# Design review: a nanobody against a bacterial DUF7660 domain-containing protein

The target was a bacterial DUF7660 domain-containing protein.

Target sequence: MELDELLNRVNSRDTFLEFVAALRADLVASNAQETVAPSSPYVPNACDWENPSLERYLQALHTWIEDMGDRISEPPSWRTFADILYAAKIYE

Starting nanobody, numbered sequentially rather than by an antibody scheme: QVQLVETGGGLVQAGGSLRLSCATSGFSLFFYTAGWYRQAPGKERELVASINIRGTTEYADSVKGRFTISRDNAKNTISLEMNSLKPDDTAVYYCNISVRRRGGGSNWGQGTQVTVSS

This is the structural model for those sequences.
Amino acid sequence: MELDELLNRVNSRDTFLEFVAALRADLVASNAQETVAPSSPYVPNACDWENPSLERYLQALHTWIEDMGDRISEPPSWRTFADILYAAKIYE
Amino acid sequence: QVQLVETGGGLVQAGGSLRLSCATSGFSLFFYTAGWYRQAPGKERELVASINIRGTTEYADSVKGRFTISRDNAKNTISLEMNSLKPDDTAVYYCNISVRRRGGGSNWGQGTQVTVSS
């Protein structure tokens, strides 16, 4: 099941845990794929890791939460946390 | 799996209006900055408009005040309302999604031709 589909299904602790496991596996696969990112304008995959290091990931997480502001649910749900973790993969 | 399909192009007289639409699939638009770009023959592809995850928009100076970008994350669509069209707006228009706030990236649609006659 694709990471996006698992994200859309998150509504509980168990579905959140499943998503986190898939997110980890996605990073592992990405790291195995290449250490030098291809700079091709024809790459069609919007889902590549932009923030694969811990420092960049945490910065992206912080920035996305800041930019979303009051659009983030209060109180947060399991889905809210999954959205944050997914966004941190790809957000700059 | 990721797809972007542009529609709404055509031939229009100067001063006219068009609405472009971009249907996206294979990903959640919610997480991405989206944009419209254009390329006239013999020219480089240039940014026309972008809209970030908060809905904040950015426009090229040449289209500011005439064009409006919008997004509908629930319908996975990105739109460009084009008013007061000029012959210089003639180009193939492309939608794109980006992981960056200002737009730009690698996921392109096939494009839709906009031709503005004088």

All structures, and every verdict on binding, were computed rather than measured.

## 1. V99T

The binder's Val99, in CDR3, had no assignable contacts because the starting design could not be placed reliably. In a word, the prediction for V99T was better, and it became the baseline. Thr99 packed against target Glu50, Ile90 and Glu92, with side-chain and backbone hydrogen bonds to Glu92. Swapping a methyl for a hydroxyl probably suited these acidic surroundings.

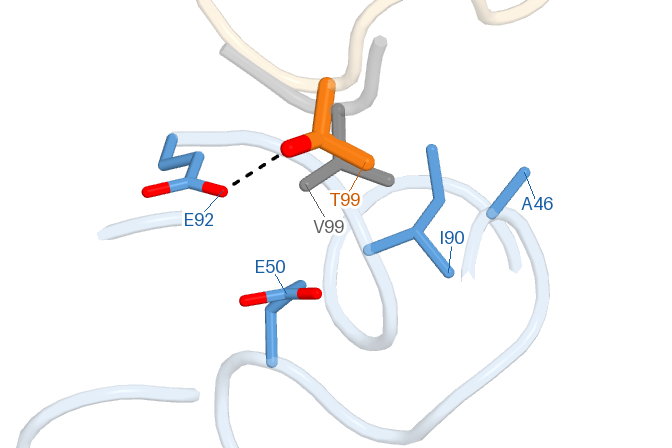
V99T, with the old side chain gray, the new one orange, and target Ala46, Glu50, Ile90 and Glu92 blue. Each close-up shows one of several predicted models, with close polar atoms joined by dashes; the text goes by what most predictions agree on, which may be fewer bonds.

## 2. F31R and R54K

Phe31 in CDR1 sat against target Leu7, Trp64, Asp83, Tyr86 and Ala87. Arg54 in CDR2 contacted target Asp67, Met68 and Arg71 and formed a salt bridge with Asp70. Judged against the baseline, the variant's predicted hold was far looser, and it was dropped. No reliable pose emerged. Putting a charge into a largely hydrophobic pocket was the likelier cause, though R54K may have contributed.

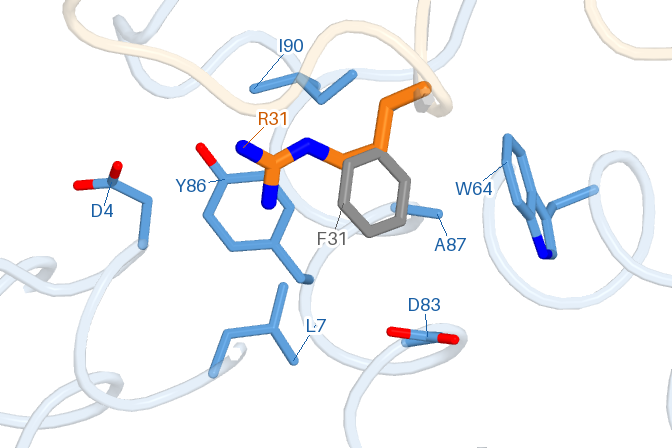
F31R, laid onto the earlier pose, with target Leu7, Trp64, Asp83 and Tyr86.

## 3. F31L and N107Y

The binder's Phe31 filled that same pocket, while Asn107 in CDR3 touched target Pro44 and hydrogen-bonded to the Ala46 backbone. Predicted binding trailed the baseline's by a wide margin, so neither mutation was kept. The complex again could not be modelled with confidence. Leucine may have lacked the flat aromatic surface the pocket needed, or Tyr107 may have been too bulky.

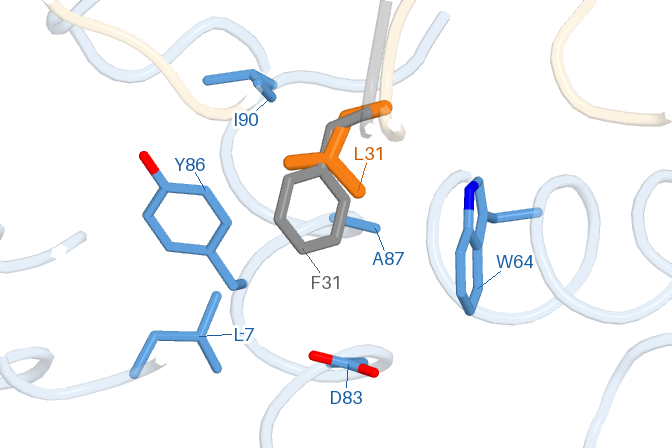
F31L with target Leu7, Trp64, Tyr86 and Ala87.

## 4. F30R and R54A

Phe30 in CDR1 lay against target Trp64 and Met68, and the binder's Arg54 paired with target Asp70. I read the prediction as a gain for binding, and both mutations were carried forward.

Arg30 formed a salt bridge with target Asp83 and a hydrogen bond with Asn8, despite the target's positive Arg79 nearby. Ala54 kept only the backbone hydrogen bond to target Arg71, while binder Ser28 gained a bond to target Asp4. The new charge pair plausibly outweighed the lost one, but neither mutation was tested alone.

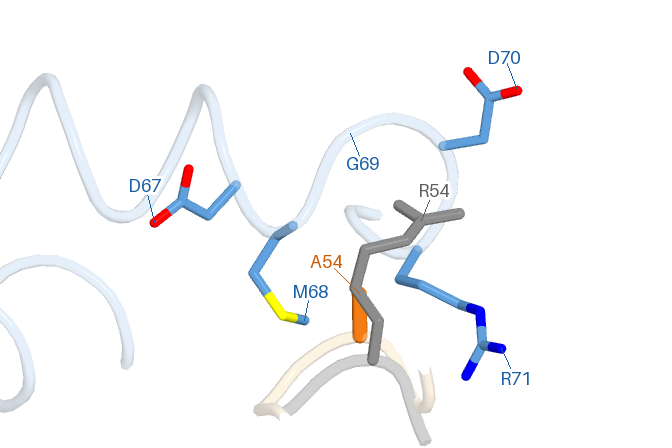
R54A with target Asp67, Met68, Asp70 and Arg71.

## 5. I53V and N107G

Ile53 in CDR2 rested on target Trp64, Met68 and Tyr91, and binder Asn107 on target Ala46. Summed up in a word, the predicted effect was neutral, and the baseline stood. Val53 kept the same partners, while Gly107 made no lasting contact. Neither isoleucine's extra carbon nor the asparagine side chain seemed essential.

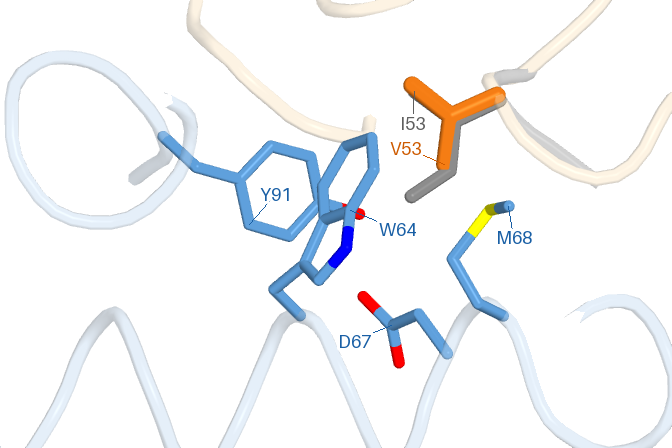
I53V with target Trp64, Met68 and Tyr91.

## 6. Y32T and S106D

Tyr32 in CDR1 packed against target Ala46 and Ile90 and hydrogen-bonded to the Ala46 backbone. Ser106 in CDR3 touched target Pro44. The variant's modelled grip was looser than the baseline's, and it was set aside. Neither new residue engaged the target steadily, and binder Thr99 lost its packing against target Glu50 and Glu92. Threonine was probably too short to replace the ring, though Asp106 could share the blame.

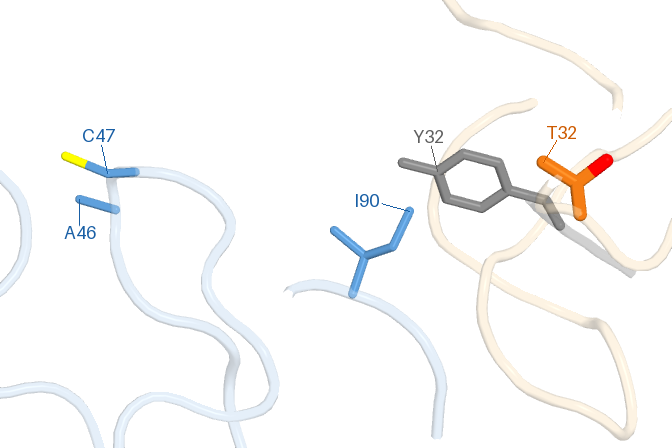
Y32T with target Ala46, Cys47 and Ile90.

## 7. S28W

Ser28 in CDR1 hydrogen-bonded to target Asp4. Computed binding by the S28W variant resembled that of the baseline, which was retained. Trp28 lay against target Asp4 and Asn8 and bonded to the Asp4 backbone, but binder Arg30 lost its bond to Asn8. Gains and losses may have cancelled.

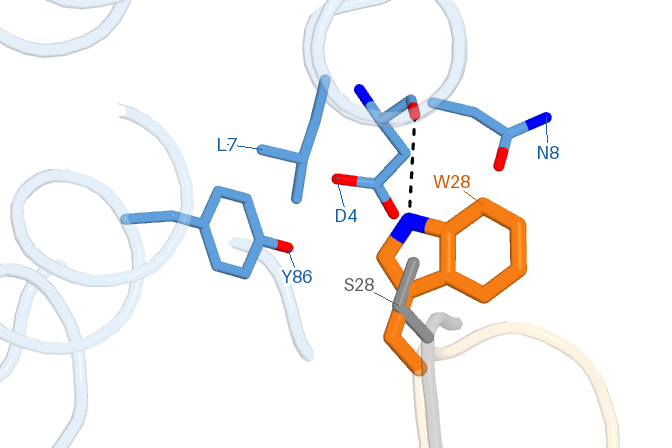
S28W with target Asp4, Leu7 and Asn8.

## 8. S28K and T99Y

The binder's Ser28 bonded to target Asp4, and its Thr99 engaged target Glu50, Ile90 and Glu92. As I saw it, this pair was a predicted loss for binding, and it was not adopted. Lys28 touched target Asp4 and bonded to Asn8, while Tyr99 retained only target Glu50. Since position 28 had tolerated tryptophan, a poor fit for the large ring at 99 seemed the likelier explanation.

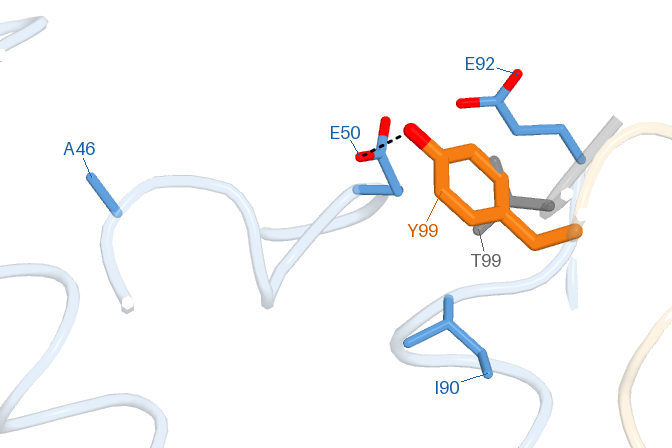
T99Y with target Glu50, Ile90 and Glu92.

## 9. R30K and Y32R

Binder Arg30 bonded to target Asn8 and Asp83, and binder Tyr32 leaned on target Ala46 and Ile90. The one-word prediction was worse, leaving the baseline unchanged. Lys30 preserved the salt bridge but not the Asn8 bond. Arg32 preserved the hydrogen bond to Ala46 but none of the packing, suggesting that those polar links alone were not enough.

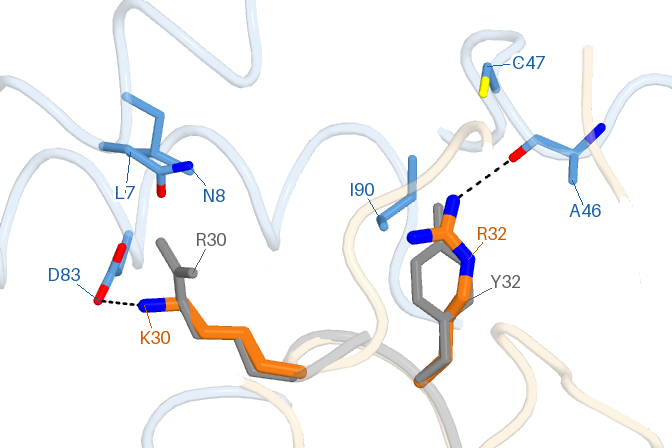
R30K and Y32R with target Asn8, Ala46, Asp83 and Ile90.

## 10. I53P and G55E

In CDR2, Ile53 touched target Trp64, Met68 and Tyr91, while Gly55 only grazed target Arg71. Against the baseline, the predicted hold was firmer, and both mutations were kept.

Pro53 stayed on Trp64 and Tyr91, and Glu55 still only brushed Arg71. In CDR3, Arg100 gained a backbone hydrogen bond to target Glu50 and Arg101 a salt bridge with target Glu34, while Thr99 lost some contacts. The local contacts did not explain the improvement, although proline may have stiffened CDR2 in a useful shape.

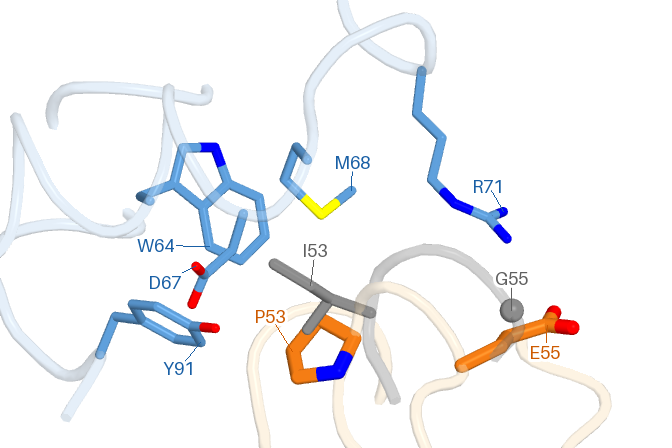
I53P and G55E with target Trp64, Met68, Arg71 and Tyr91.

## 11. F31L and E55G

Binder Phe31 occupied the pocket around target Trp64, and binder Glu55 hardly reached target Arg71. Modelled binding fell far behind the baseline's, and the variant was discarded. The pose moved, with Leu31 touching only target Asp83 and Tyr86 and Gly55 remaining peripheral. Together with variant 3, this suggested that leucine underfilled the pocket, though F31L was never isolated.

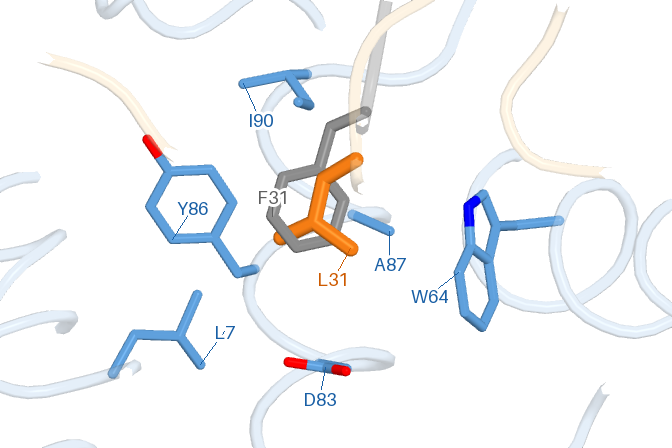
F31L with target Leu7, Trp64, Asp83 and Tyr86.

## 12. Y32W and N107L

Binder Tyr32 contacted target Ala46 and Ile90, while binder Asn107 skimmed target Asn45. I took the computed result as a loss for binding, and the baseline stayed. In an altered pose, Trp32 kept only Ile90 and Leu107 met target Pro44. Binder Arg101 lost its salt bridges to target Glu34 and Asp48. The larger ring may have displaced the loops.

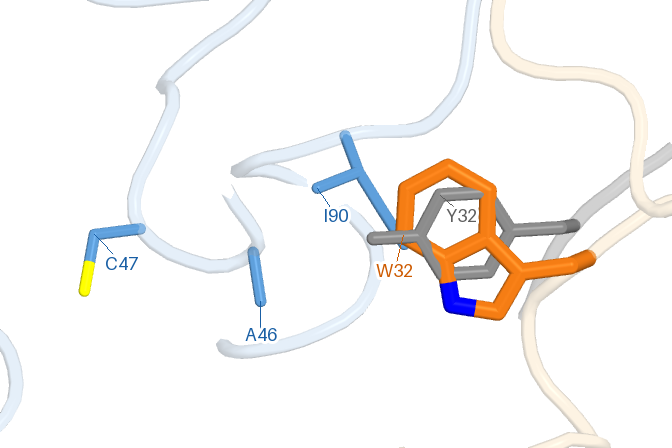
Y32W with target Ala46, Cys47 and Ile90.

## 13. P53F and S106N

Binder Pro53 sat on target Trp64 and Tyr91, whereas binder Ser106 had no stable partner. Put briefly, the prediction was far worse, and both mutations were dropped. Phe53 additionally reached target Asp67 and Met68, and Asn106 bonded to the backbone of target Pro41 and Val43. However, the binder moved, and its Arg100 lost the backbone bond to target Glu50. The added contacts probably came at the expense of overall fit.

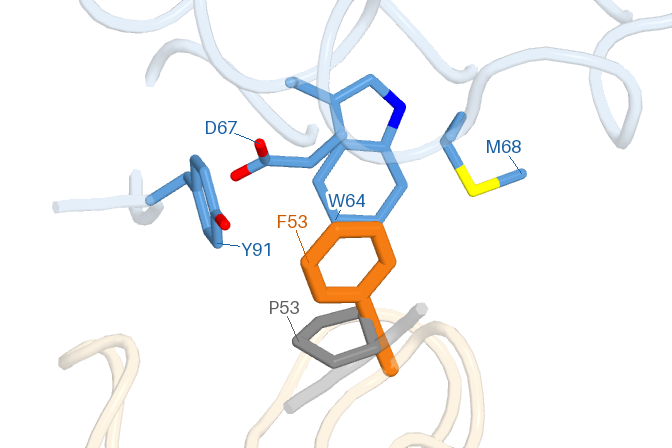
P53F with target Trp64, Asp67, Met68 and Tyr91.

## 14. R30N and I97Y

Binder Arg30 paired with target Asp83, and Ile97 in CDR3 touched target Ala46. The variant's expected hold was far looser than that of the baseline, which remained. Asn30 merely grazed target Trp64, Tyr97 found no steady contact, and binder Tyr32 left target Ala46 as the pose changed. The lost salt bridge, the added bulk at 97, or both could have been responsible.

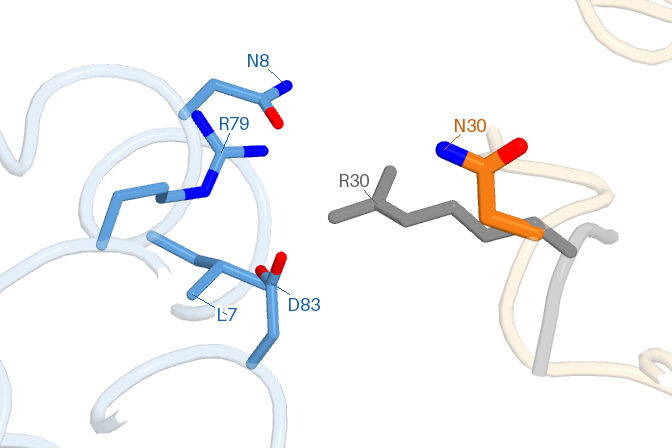
R30N with target Asn8, Arg79 and Asp83.

## 15. R30F and E55G

These mutations restored starting residues, replacing Arg30, paired with target Asp83, and Glu55, at the fringe of target Arg71. Predicted binding trailed the baseline's badly, and neither was kept. Phe30 returned to target Trp64 and Met68, the binder shifted, and its Ser28 lost the bond to target Asp4. This again pointed to the Asp83 salt bridge, although Glu55 may have mattered more than its contacts implied.

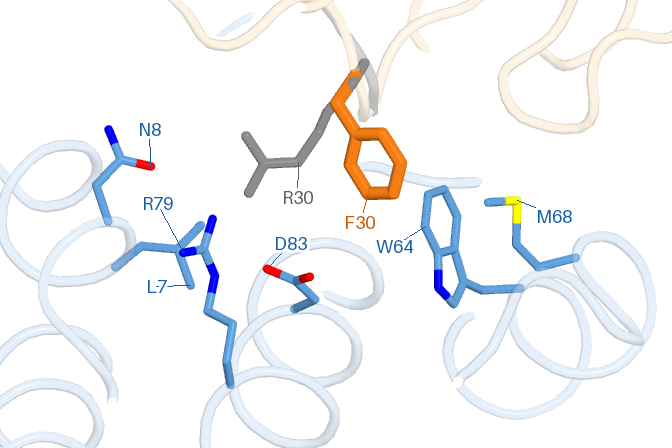
R30F with target Trp64, Met68, Arg79 and Asp83.

## 16. Y32H and R101Y

Binder Tyr32 contacted target Ala46 and Ile90. Arg101 in CDR3 formed salt bridges with target Glu34 and Asp48 and lay against Glu50. To my eye, this was a predicted gain for binding, and it became the baseline.

In a shifted pose, the binder's His32, Thr99 and Tyr101 gathered around target Cys47, with His32 and Thr99 also touching target Ile90. Binder Arg100 gained a backbone-to-backbone hydrogen bond with target Asp48. A closer fit to this target loop may have repaid the lost salt bridges, with credit belonging to the pair.

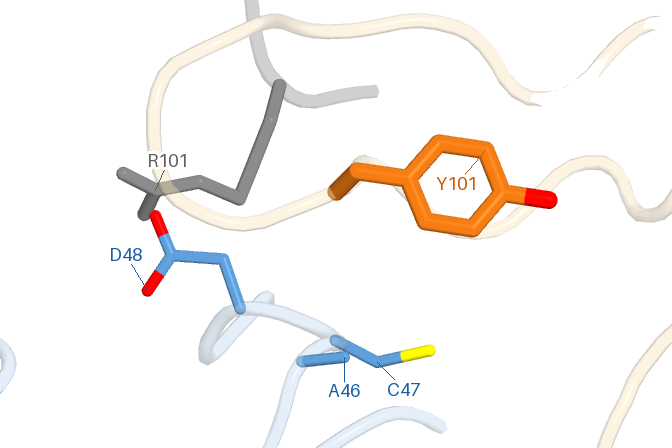
R101Y, with the old binder laid onto the new pose, beside target Ala46, Cys47 and Asp48.

## The best design and what the target favors

Variant 16 was the best overall, carrying F30R, Y32H, I53P, R54A, G55E, V99T and R101Y. It was predicted to bind far better than the start, with a confidently modelled interface.

Final sequence: QVQLVETGGGLVQAGGSLRLSCATSGFSLRFHTAGWYRQAPGKERELVASINPAETTEYADSVKGRFTISRDNAKNTISLEMNSLKPDDTAVYYCNISTRYRGGGSNWGQGTQVTVSS

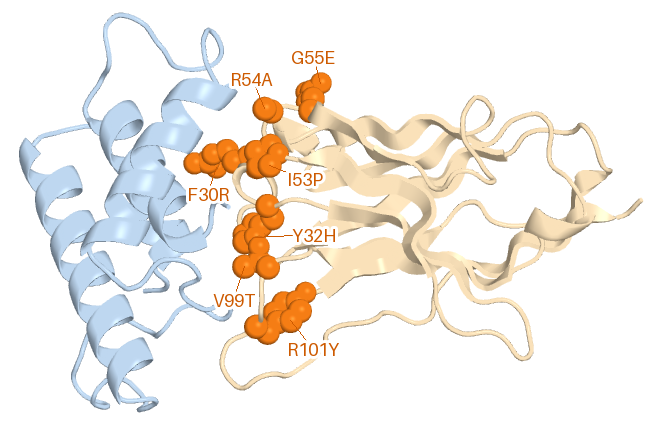
The whole final complex, with the target pale blue, the binder pale orange and side chains that differ from the start as orange spheres.

In CDR1, the predictions favored phenylalanine at 31, in the pocket lined by target Leu7, Trp64, Tyr86 and Ala87, and arginine at 30, facing target Asp83. Position 32 did best with a moderately sized ring against target Ile90: tyrosine, or histidine when accompanied by binder Tyr101. In CDR2, position 53 suited a compact nonpolar residue on target Trp64 and Tyr91, with Pro53, Ala54 and Glu55 the best combination tried.

In CDR3, they favored a small, polar threonine at 99, with Tyr101 beside target Cys47. Binder Arg100 ended up paired with target Asp48 and Glu50, and binder Arg102 with target Asp26 and Asp48, so positive charge looked useful there, though neither was mutated.

Because most mutations came in pairs, the cautions are inferences. The predictions argued against replacing the binder's Phe31 or Arg30, putting threonine, arginine or tryptophan at 32, and adding large aromatic side chains at 53, 97 or 99.